The surface covered by this antibody Fv lay across several helices, strands and connecting loops of large ribosomal subunit protein uL11 from Leptospira interrogans serogroup Icterohaemorrhagiae serovar copenhageni. All structures and effects described here were predicted by modelling, and none was tested by experiment.

Target sequence: MAAKKVVKQIKLQVEAGKANPAPPVGPALGQAGLNIMEFCKQFNERSKAQIGLKLPVVITVFSDRSFTFITKSPPAALLVKKAIGLETGSATPHTHKVGKITRKQLEEIAKTKMEDLNANDIDAAVNIIAGTCRSMGVTVEA

Starting Fv: VH: QVQLVQSGAEVKKPGASVKVSCKAFGYFFTIFQIHWVRQAPGQGLEWVGWILTDNGETNYAQKFQGRVTMTRDTSISTAYMELSRLRSDDTAVYYCARTSLSHFGLLIWGQGTMVTVSS VL: DIQMTQSPSSVSASVGDRVTIACRASESISINLNWYQQRPGKAPQLLIYAASHLQSGVPSRFSGSGSGTDFTLTINSLQPEDFATYYCQQDSGRRYTFGGGTKLEIK

Predicted complex (target, then binder):
Amino acid sequence: MAAKKVVKQIKLQVEAGKANPAPPVGPALGQAGLNIMEFCKQFNERSKAQIGLKLPVVITVFSDRSFTFITKSPPAALLVKKAIGLETGSATPHTHKVGKITRKQLEEIAKTKMEDLNANDIDAAVNIIAGTCRSMGVTVEA
Amino acid sequence: QVQLVQSGAEVKKPGASVKVSCKAFGYFFTIFQIHWVRQAPGQGLEWVGWILTDNGETNYAQKFQGRVTMTRDTSISTAYMELSRLRSDDTAVYYCARTSLSHFGLLIWGQGTMVTVSS
Amino acid sequence: DIQMTQSPSSVSASVGDRVTIACRASESISINLNWYQQRPGKAPQLLIYAASHLQSGVPSRFSGSGSGTDFTLTINSLQPEDFATYYCQQDSGRRYTFGGGTKLEIK
């Protein structure tokens, strides 16, 4: 079988289960000559369980205009929002707090994100996520 | 730490039903699918179905339509699989498994529950 | 449903050998293929996702390749702990299916 040559990669964030031809998907894939609707169908079928999350997607484009894609774990801010039921962070996070998260919840988020990574420093991961919480106006409880 | 813990072994007669539980620990239950996979003694893996733990939507292998019911209780982070009208060829180890956050492979597996159907 | 066919059904090999296991889908599944290892008496463990991506914590002697309908798992320099049964599984459609398995035995 002939090997296809990778031409480029397209990196997007796409709402799980809700990919459609509107920006950013349509323009990005259209400019690369890809079948936009085929991507949307495949992505939506596979991401249905994660509705409510925006997923990082890496699309590999081949010389024959075919493609493959993988998803990556959601950003920490989205996982924090999901964990505490928050839809929006604070516009003034240093003066207006919009939610609370426990250290146990932070550790669970950190461990979940580390499942697919070759990282072994849970304390560093927790600290990074705690920083994300502060920037969102989410207070970290003991 | 992150783990799925299943209920204990069951011995049933043909025609009965069995309900296997799968309790999740160490992660947010409602952001993952739970799949059920069975394995008859000496045989390969057979996919039974999945449940979306957030809304309870299910999808079953055609072979099990009408005999399997998957449910969950989000207040105790537990998924269930009930198989009715049991036959001797339903004897198997039943696994629950959870997908990854970043892909759809089955990453975290329960320890398995042996269900034996015999006269 | 998408049928997954593995070959061979069993293979005998020695520590240090290179082993290749094939998996064929009945229709194109792009790269939506996973590989699992199952040791006797244990639950399966994920090795490879998306045809070629190594799961965290899996040794680099494991590799996967393929797309469309034809896929391969390769184990370089077999170790004693690698004697197990290996399964491919597609996650392309709404219903997952597994291959029949390949038992890797020590020669």

Binder residues are marked HC (heavy chain) or LC (light chain) and numbered sequentially along each chain; unmarked residues belong to the target. Each design was made from, and compared with, the best one so far, called the template.

The first design combined HC Leu101Phe and HC Ser102Thr in CDR-H3. The leucine had rested against Ser73, Pro74, Leu79 and Thr112, with a backbone hydrogen bond to Gln50, while the serine had bonded to Thr71 and Asp116. Predicted binding was weaker. The Fv could not be placed reliably, possibly because this closely fitted loop had little room for added bulk.

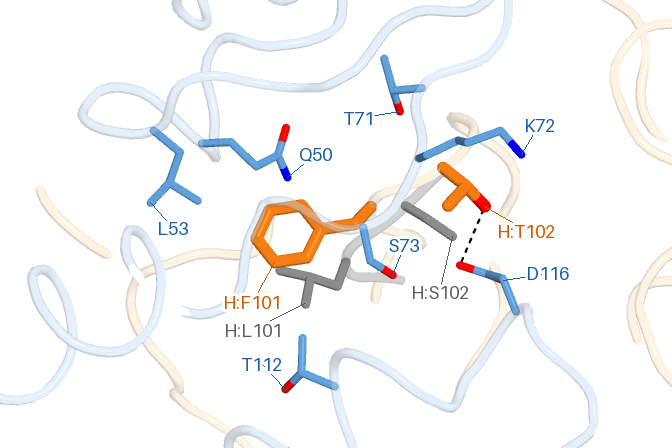
HC Leu101Phe and HC Ser102Thr near Gln50, Thr71, Ser73, Thr112 and Asp116, with old side chains gray, new ones orange and target residues blue. Here and below, any dashes link polar atoms that lie close in one sampled model; a bond that most other predictions lack is treated as absent in the text.

HC Leu101Trp replaced the same leucine, while HC Phe104Asn removed a ring that had lain against Arg46 and Ser47. The pair was expected to reduce affinity. No dependable complex emerged; crowding at HC position 101 was again plausible, but could not be separated from the second edit.

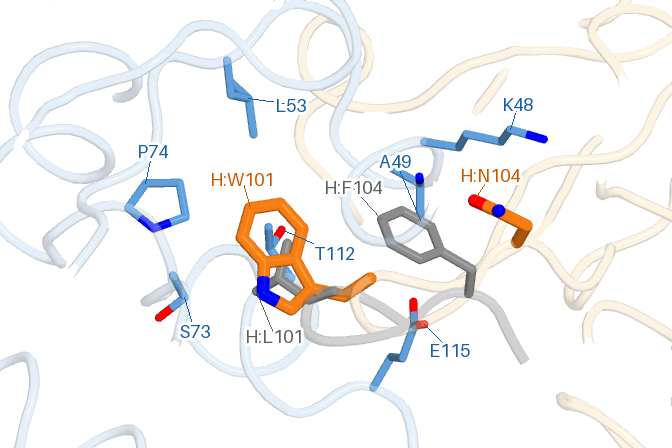
HC Leu101Trp and HC Phe104Asn, shown with Lys48, Ala49, Ser73, Pro74 and Thr112.

In the light chain, LC Asn32Gln lengthened a side chain hydrogen-bonded to Arg46, and LC His53Ile replaced one that grazed Ile70. Predicted affinity decreased. The binding geometry became uncertain, so a poorer fit of the longer amide to Arg46 remained a conjecture.

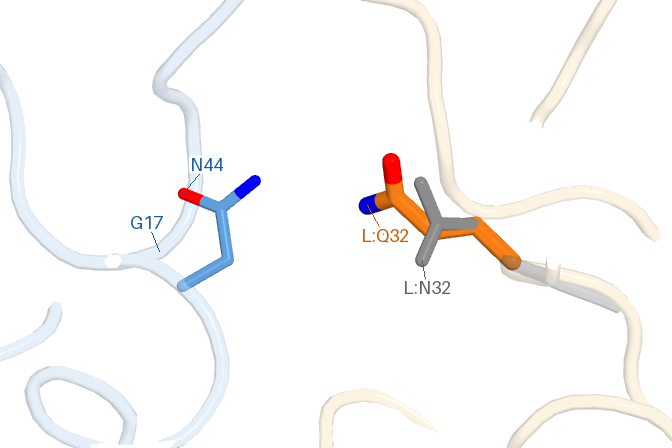
LC Asn32Gln with Gly17 and Asn44, the old binder superimposed on the new pose.

HC Ile31Glu altered a CDR-H1 residue lying against Lys82, and LC Ala50Tyr one at the fringe of Ile70. This design was expected to be a weaker binder. Although glutamate can pair with lysine, there was no trustworthy structure to support such a bridge. Lost nonpolar contact or the bulk of the tyrosine could have been responsible.

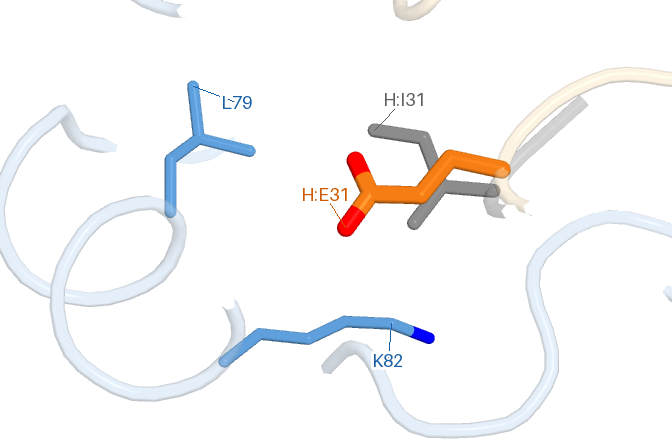
HC Ile31Glu beside Leu79 and Lys82.

The next design paired HC Ile31Trp, at the Lys82 contact, with HC Phe104Pro, at the contact with Arg46 and Ser47. Predicted binding was much stronger, and this became the template. The tryptophan spread over Leu79, Lys82 and Ala83, and the proline stayed against Arg46, although HC Asp54 lost its salt bridge to Lys82. The indole probably buried more helical surface, and proline may have stiffened CDR-H3, but neither edit was tried alone.

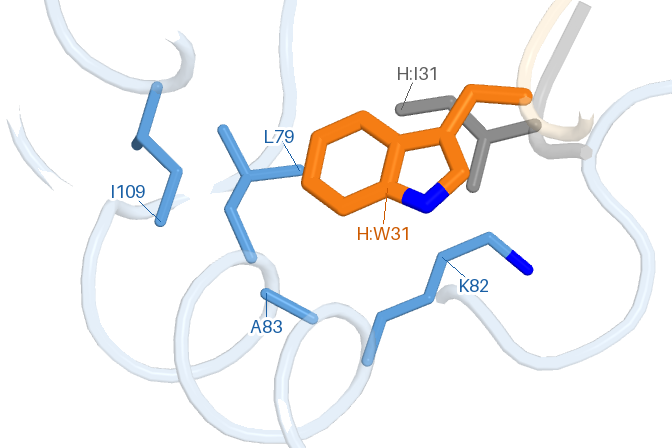
HC Ile31Trp with Leu79, Lys82, Ala83 and Ile109.

HC Gln33Ala shortened a side chain that touched Ala49. Predicted affinity increased, and the edit was carried forward. Alanine kept that contact, while HC Trp50 reached Lys48 and HC Leu101 reached Lys113. A methyl group may have let the surfaces settle together without burying a polar amide.

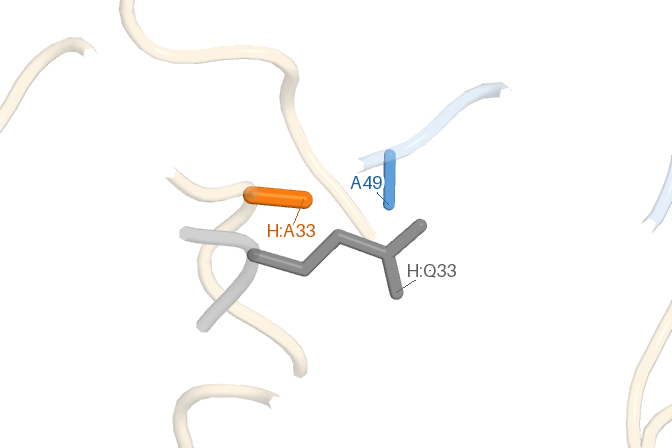
HC Gln33Ala opposite Ala49.

HC His103Gln and LC Gly93Arg changed two loosely engaged residues, the first near Gln50, Thr71 and Asp116, the second near Glu45. Together they were expected to enhance affinity slightly, and both entered the template. The glutamine hydrogen-bonded to Arg46 and the Thr71 backbone. The arginine scarcely met Glu45, but neighbouring LC Arg94 gained a backbone hydrogen bond to it, so either site might have supplied the small gain.

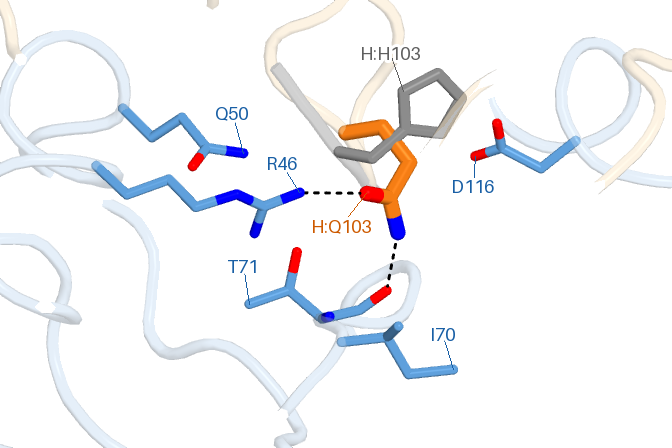
HC His103Gln among Arg46, Gln50, Ile70, Thr71 and Asp116.

HC Gln103Ser then removed the amide bonded to Arg46 and Thr71, alongside HC Asn55Lys at a position with no lasting target contact. Predicted binding was about the same, and the template was kept. The lysine found no steady partner and the serine made neither bond, which suggested that those bonds contributed little net energy.

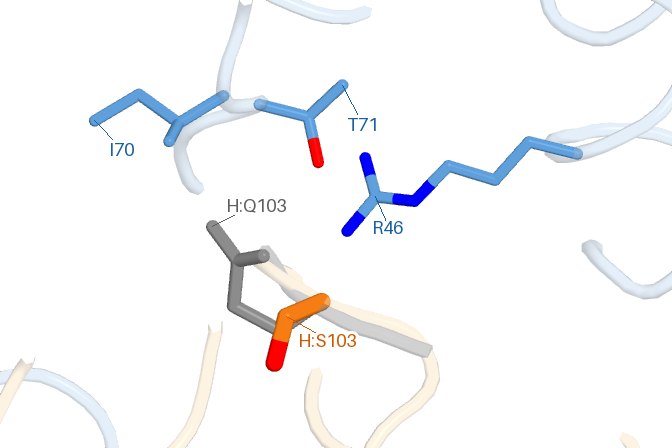
HC Gln103Ser with Arg46, Ile70 and Thr71.

HC Gly26Arg and HC Ala33Arg placed arginines where glycine had skirted Glu108 and alanine had touched Ala49. The result was expected to be a weaker binder. HC Arg33 formed a salt bridge with Glu45, but HC Trp50 lost contact with Lys48 and Ala49, and HC Arg26 lay close to the like charge of Lys111. Disturbed packing, repulsion or both probably outweighed the new ion pair.

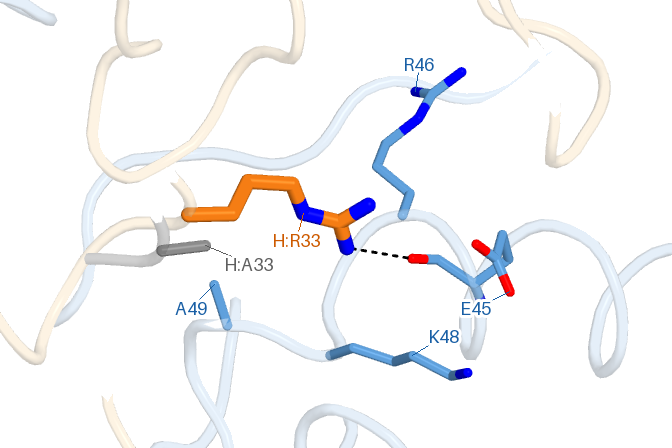
HC Ala33Arg with Glu45, Arg46, Lys48 and Ala49.

In CDR-L2, LC His53Phe changed a marginal neighbour of Ile70, and LC Ser56Leu replaced a serine bonded to Asn118 and the Leu117 backbone. Predicted affinity hardly moved, and neither edit was retained. The phenylalanine settled against Ile70, whereas the leucine lost both hydrogen bonds. The effects may have cancelled, or each may have been small.

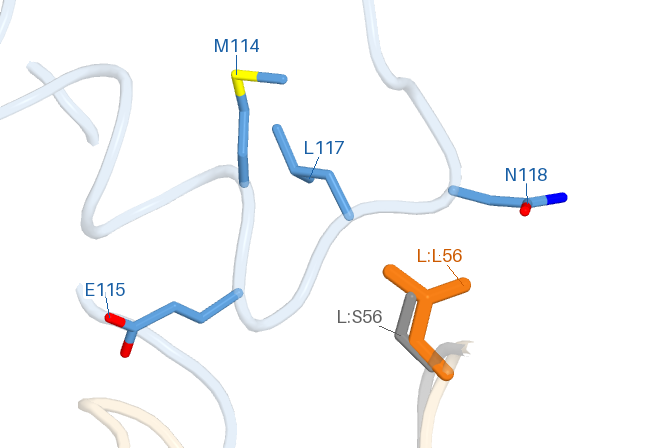
LC Ser56Leu near Met114, Glu115, Leu117 and Asn118.

HC Asp54Gly deleted a CDR-H2 side chain that leaned on Ile51. Predicted binding was essentially unchanged, and the template stood. Both this position and HC Leu52 lost touch with Ile51, implying that this patch mattered little.

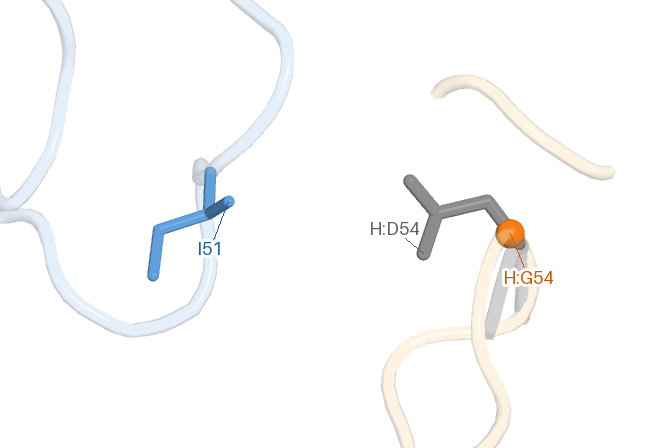
HC Asp54Gly beside Ile51.

HC Gly26Tyr, at the edge of Glu108, was combined with HC Trp31Met, which replaced the indole covering Leu79, Lys82, Ala83 and Ile109. Predicted affinity decreased sharply, and the model no longer settled on a binding mode. A flexible methionine was probably a poor substitute for the broad ring, although losing the glycine may also have strained the loop.

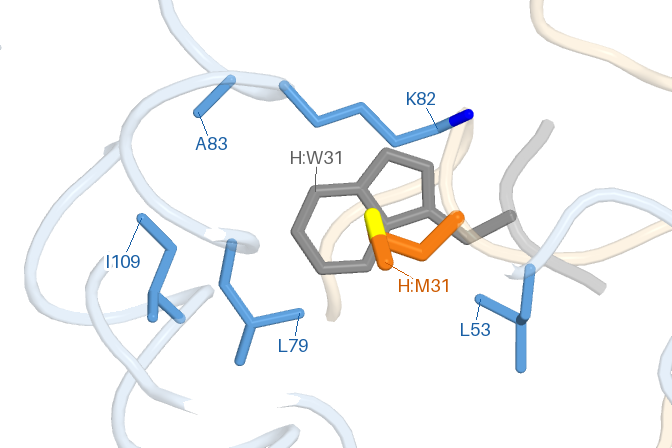
HC Trp31Met with Leu53, Leu79, Lys82, Ala83 and Ile109.

HC Tyr27Asn changed a residue that brushed Glu108 and Thr112, while HC Ser102Leu replaced the serine fitted against Lys72 and Ser73 and bonded to Thr71 and Asp116. Predicted binding was far weaker, with no credible placement of the Fv. Leucine lacked the hydroxyl for Asp116 and was probably too large, though the tyrosine might also have supported CDR-H1.

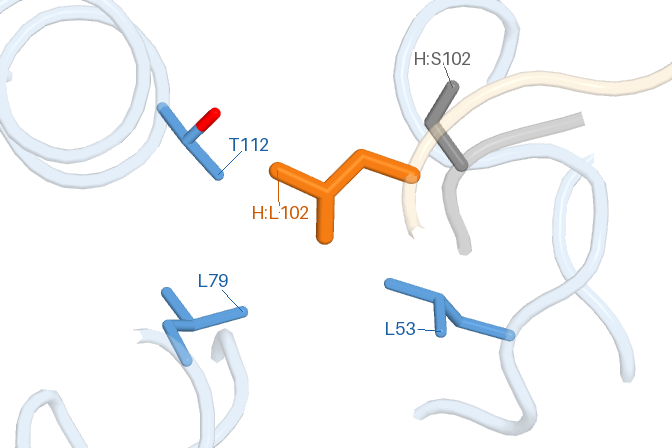
HC Ser102Leu with Leu53, Leu79 and Thr112, the old binder superimposed on the new pose.

LC Asn32Ser shortened a hydrogen-bond partner of Arg46, and LC Arg94Glu reversed a charge that paired with Glu45 but sat near Lys48. The design was expected to be an equally strong binder and was not adopted. The serine largely withdrew from Arg46, while the glutamate formed a salt bridge with Lys48. With opposite target charges so close together, one ion pair apparently could stand in for another.

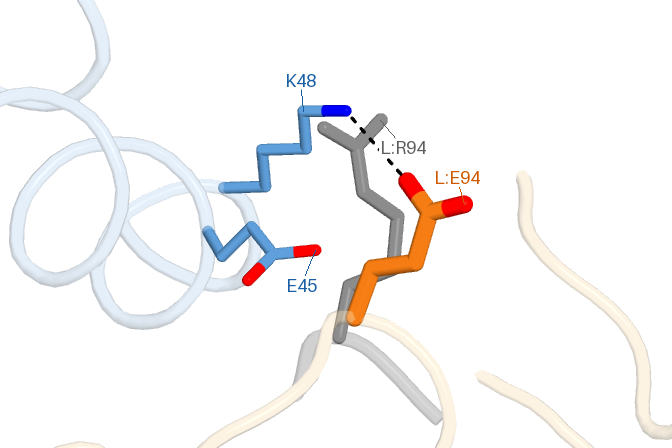
LC Arg94Glu with Glu45 and Lys48.

HC Gln103Asn took one methylene from the side chain bridging Arg46 and Thr71. Predicted affinity stayed level, and glutamine was retained. The shorter amide made neither hydrogen bond, again suggesting that they were dispensable.

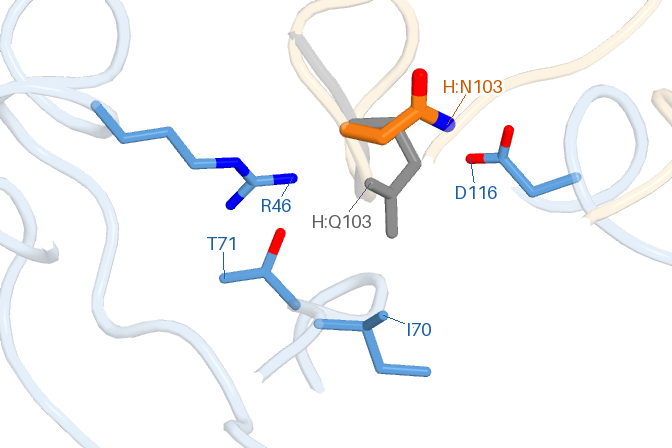
HC Gln103Asn with Arg46, Ile70, Thr71 and Asp116.

The best design overall carried HC Ile31Trp, HC Gln33Ala, HC His103Gln, HC Phe104Pro and LC Gly93Arg. Its interface was modelled with confidence, and its predicted binding was much stronger than that of the starting Fv.

Final Fv: VH: QVQLVQSGAEVKKPGASVKVSCKAFGYFFTWFAIHWVRQAPGQGLEWVGWILTDNGETNYAQKFQGRVTMTRDTSISTAYMELSRLRSDDTAVYYCARTSLSQPGLLIWGQGTMVTVSS VL: DIQMTQSPSSVSASVGDRVTIACRASESISINLNWYQQRPGKAPQLLIYAASHLQSGVPSRFSGSGSGTDFTLTINSLQPEDFATYYCQQDSRRRYTFGGGTKLEIK

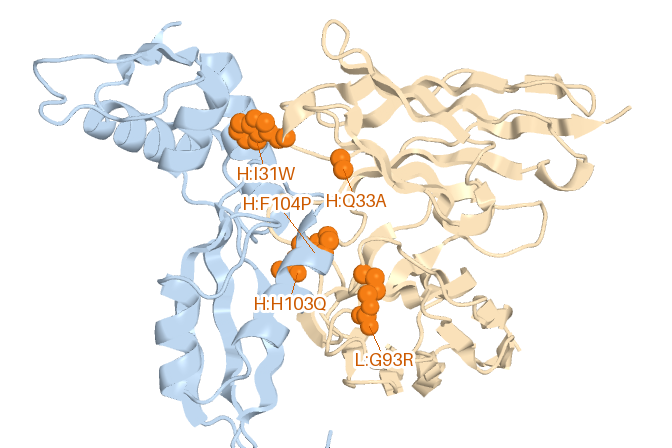
The final complex, with the target pale blue, the binder pale orange and side chains that differ from the start as orange spheres.

Taken together, the predictions favored a broad aromatic side chain at HC position 31, over Leu79, Lys82, Ala83 and Ile109, in company with HC Pro104 against Arg46. They also favored a small residue at HC position 33 opposite Ala49, the only gain traced to a single edit. At the centre they favored keeping HC Leu101 against Leu79 and Thr112, and HC Ser102 bonded to Thr71 and Asp116. Every design that enlarged either fared worse, although each carried a second edit. Salt bridges from HC Glu57 to Lys48, HC Arg98 to Glu115 and LC Asp91 to Arg46 were present in both the starting and final models but were never varied.

The predictions were tolerant of glycine at HC position 54, smaller polar residues at HC position 103 and, in a paired design, charge reversal at LC position 94. They disfavored designs that crowded the tip of CDR-H3, gave up the tryptophan in CDR-H1, put bulk in place of HC Gly26, or gained a salt bridge at the expense of close packing.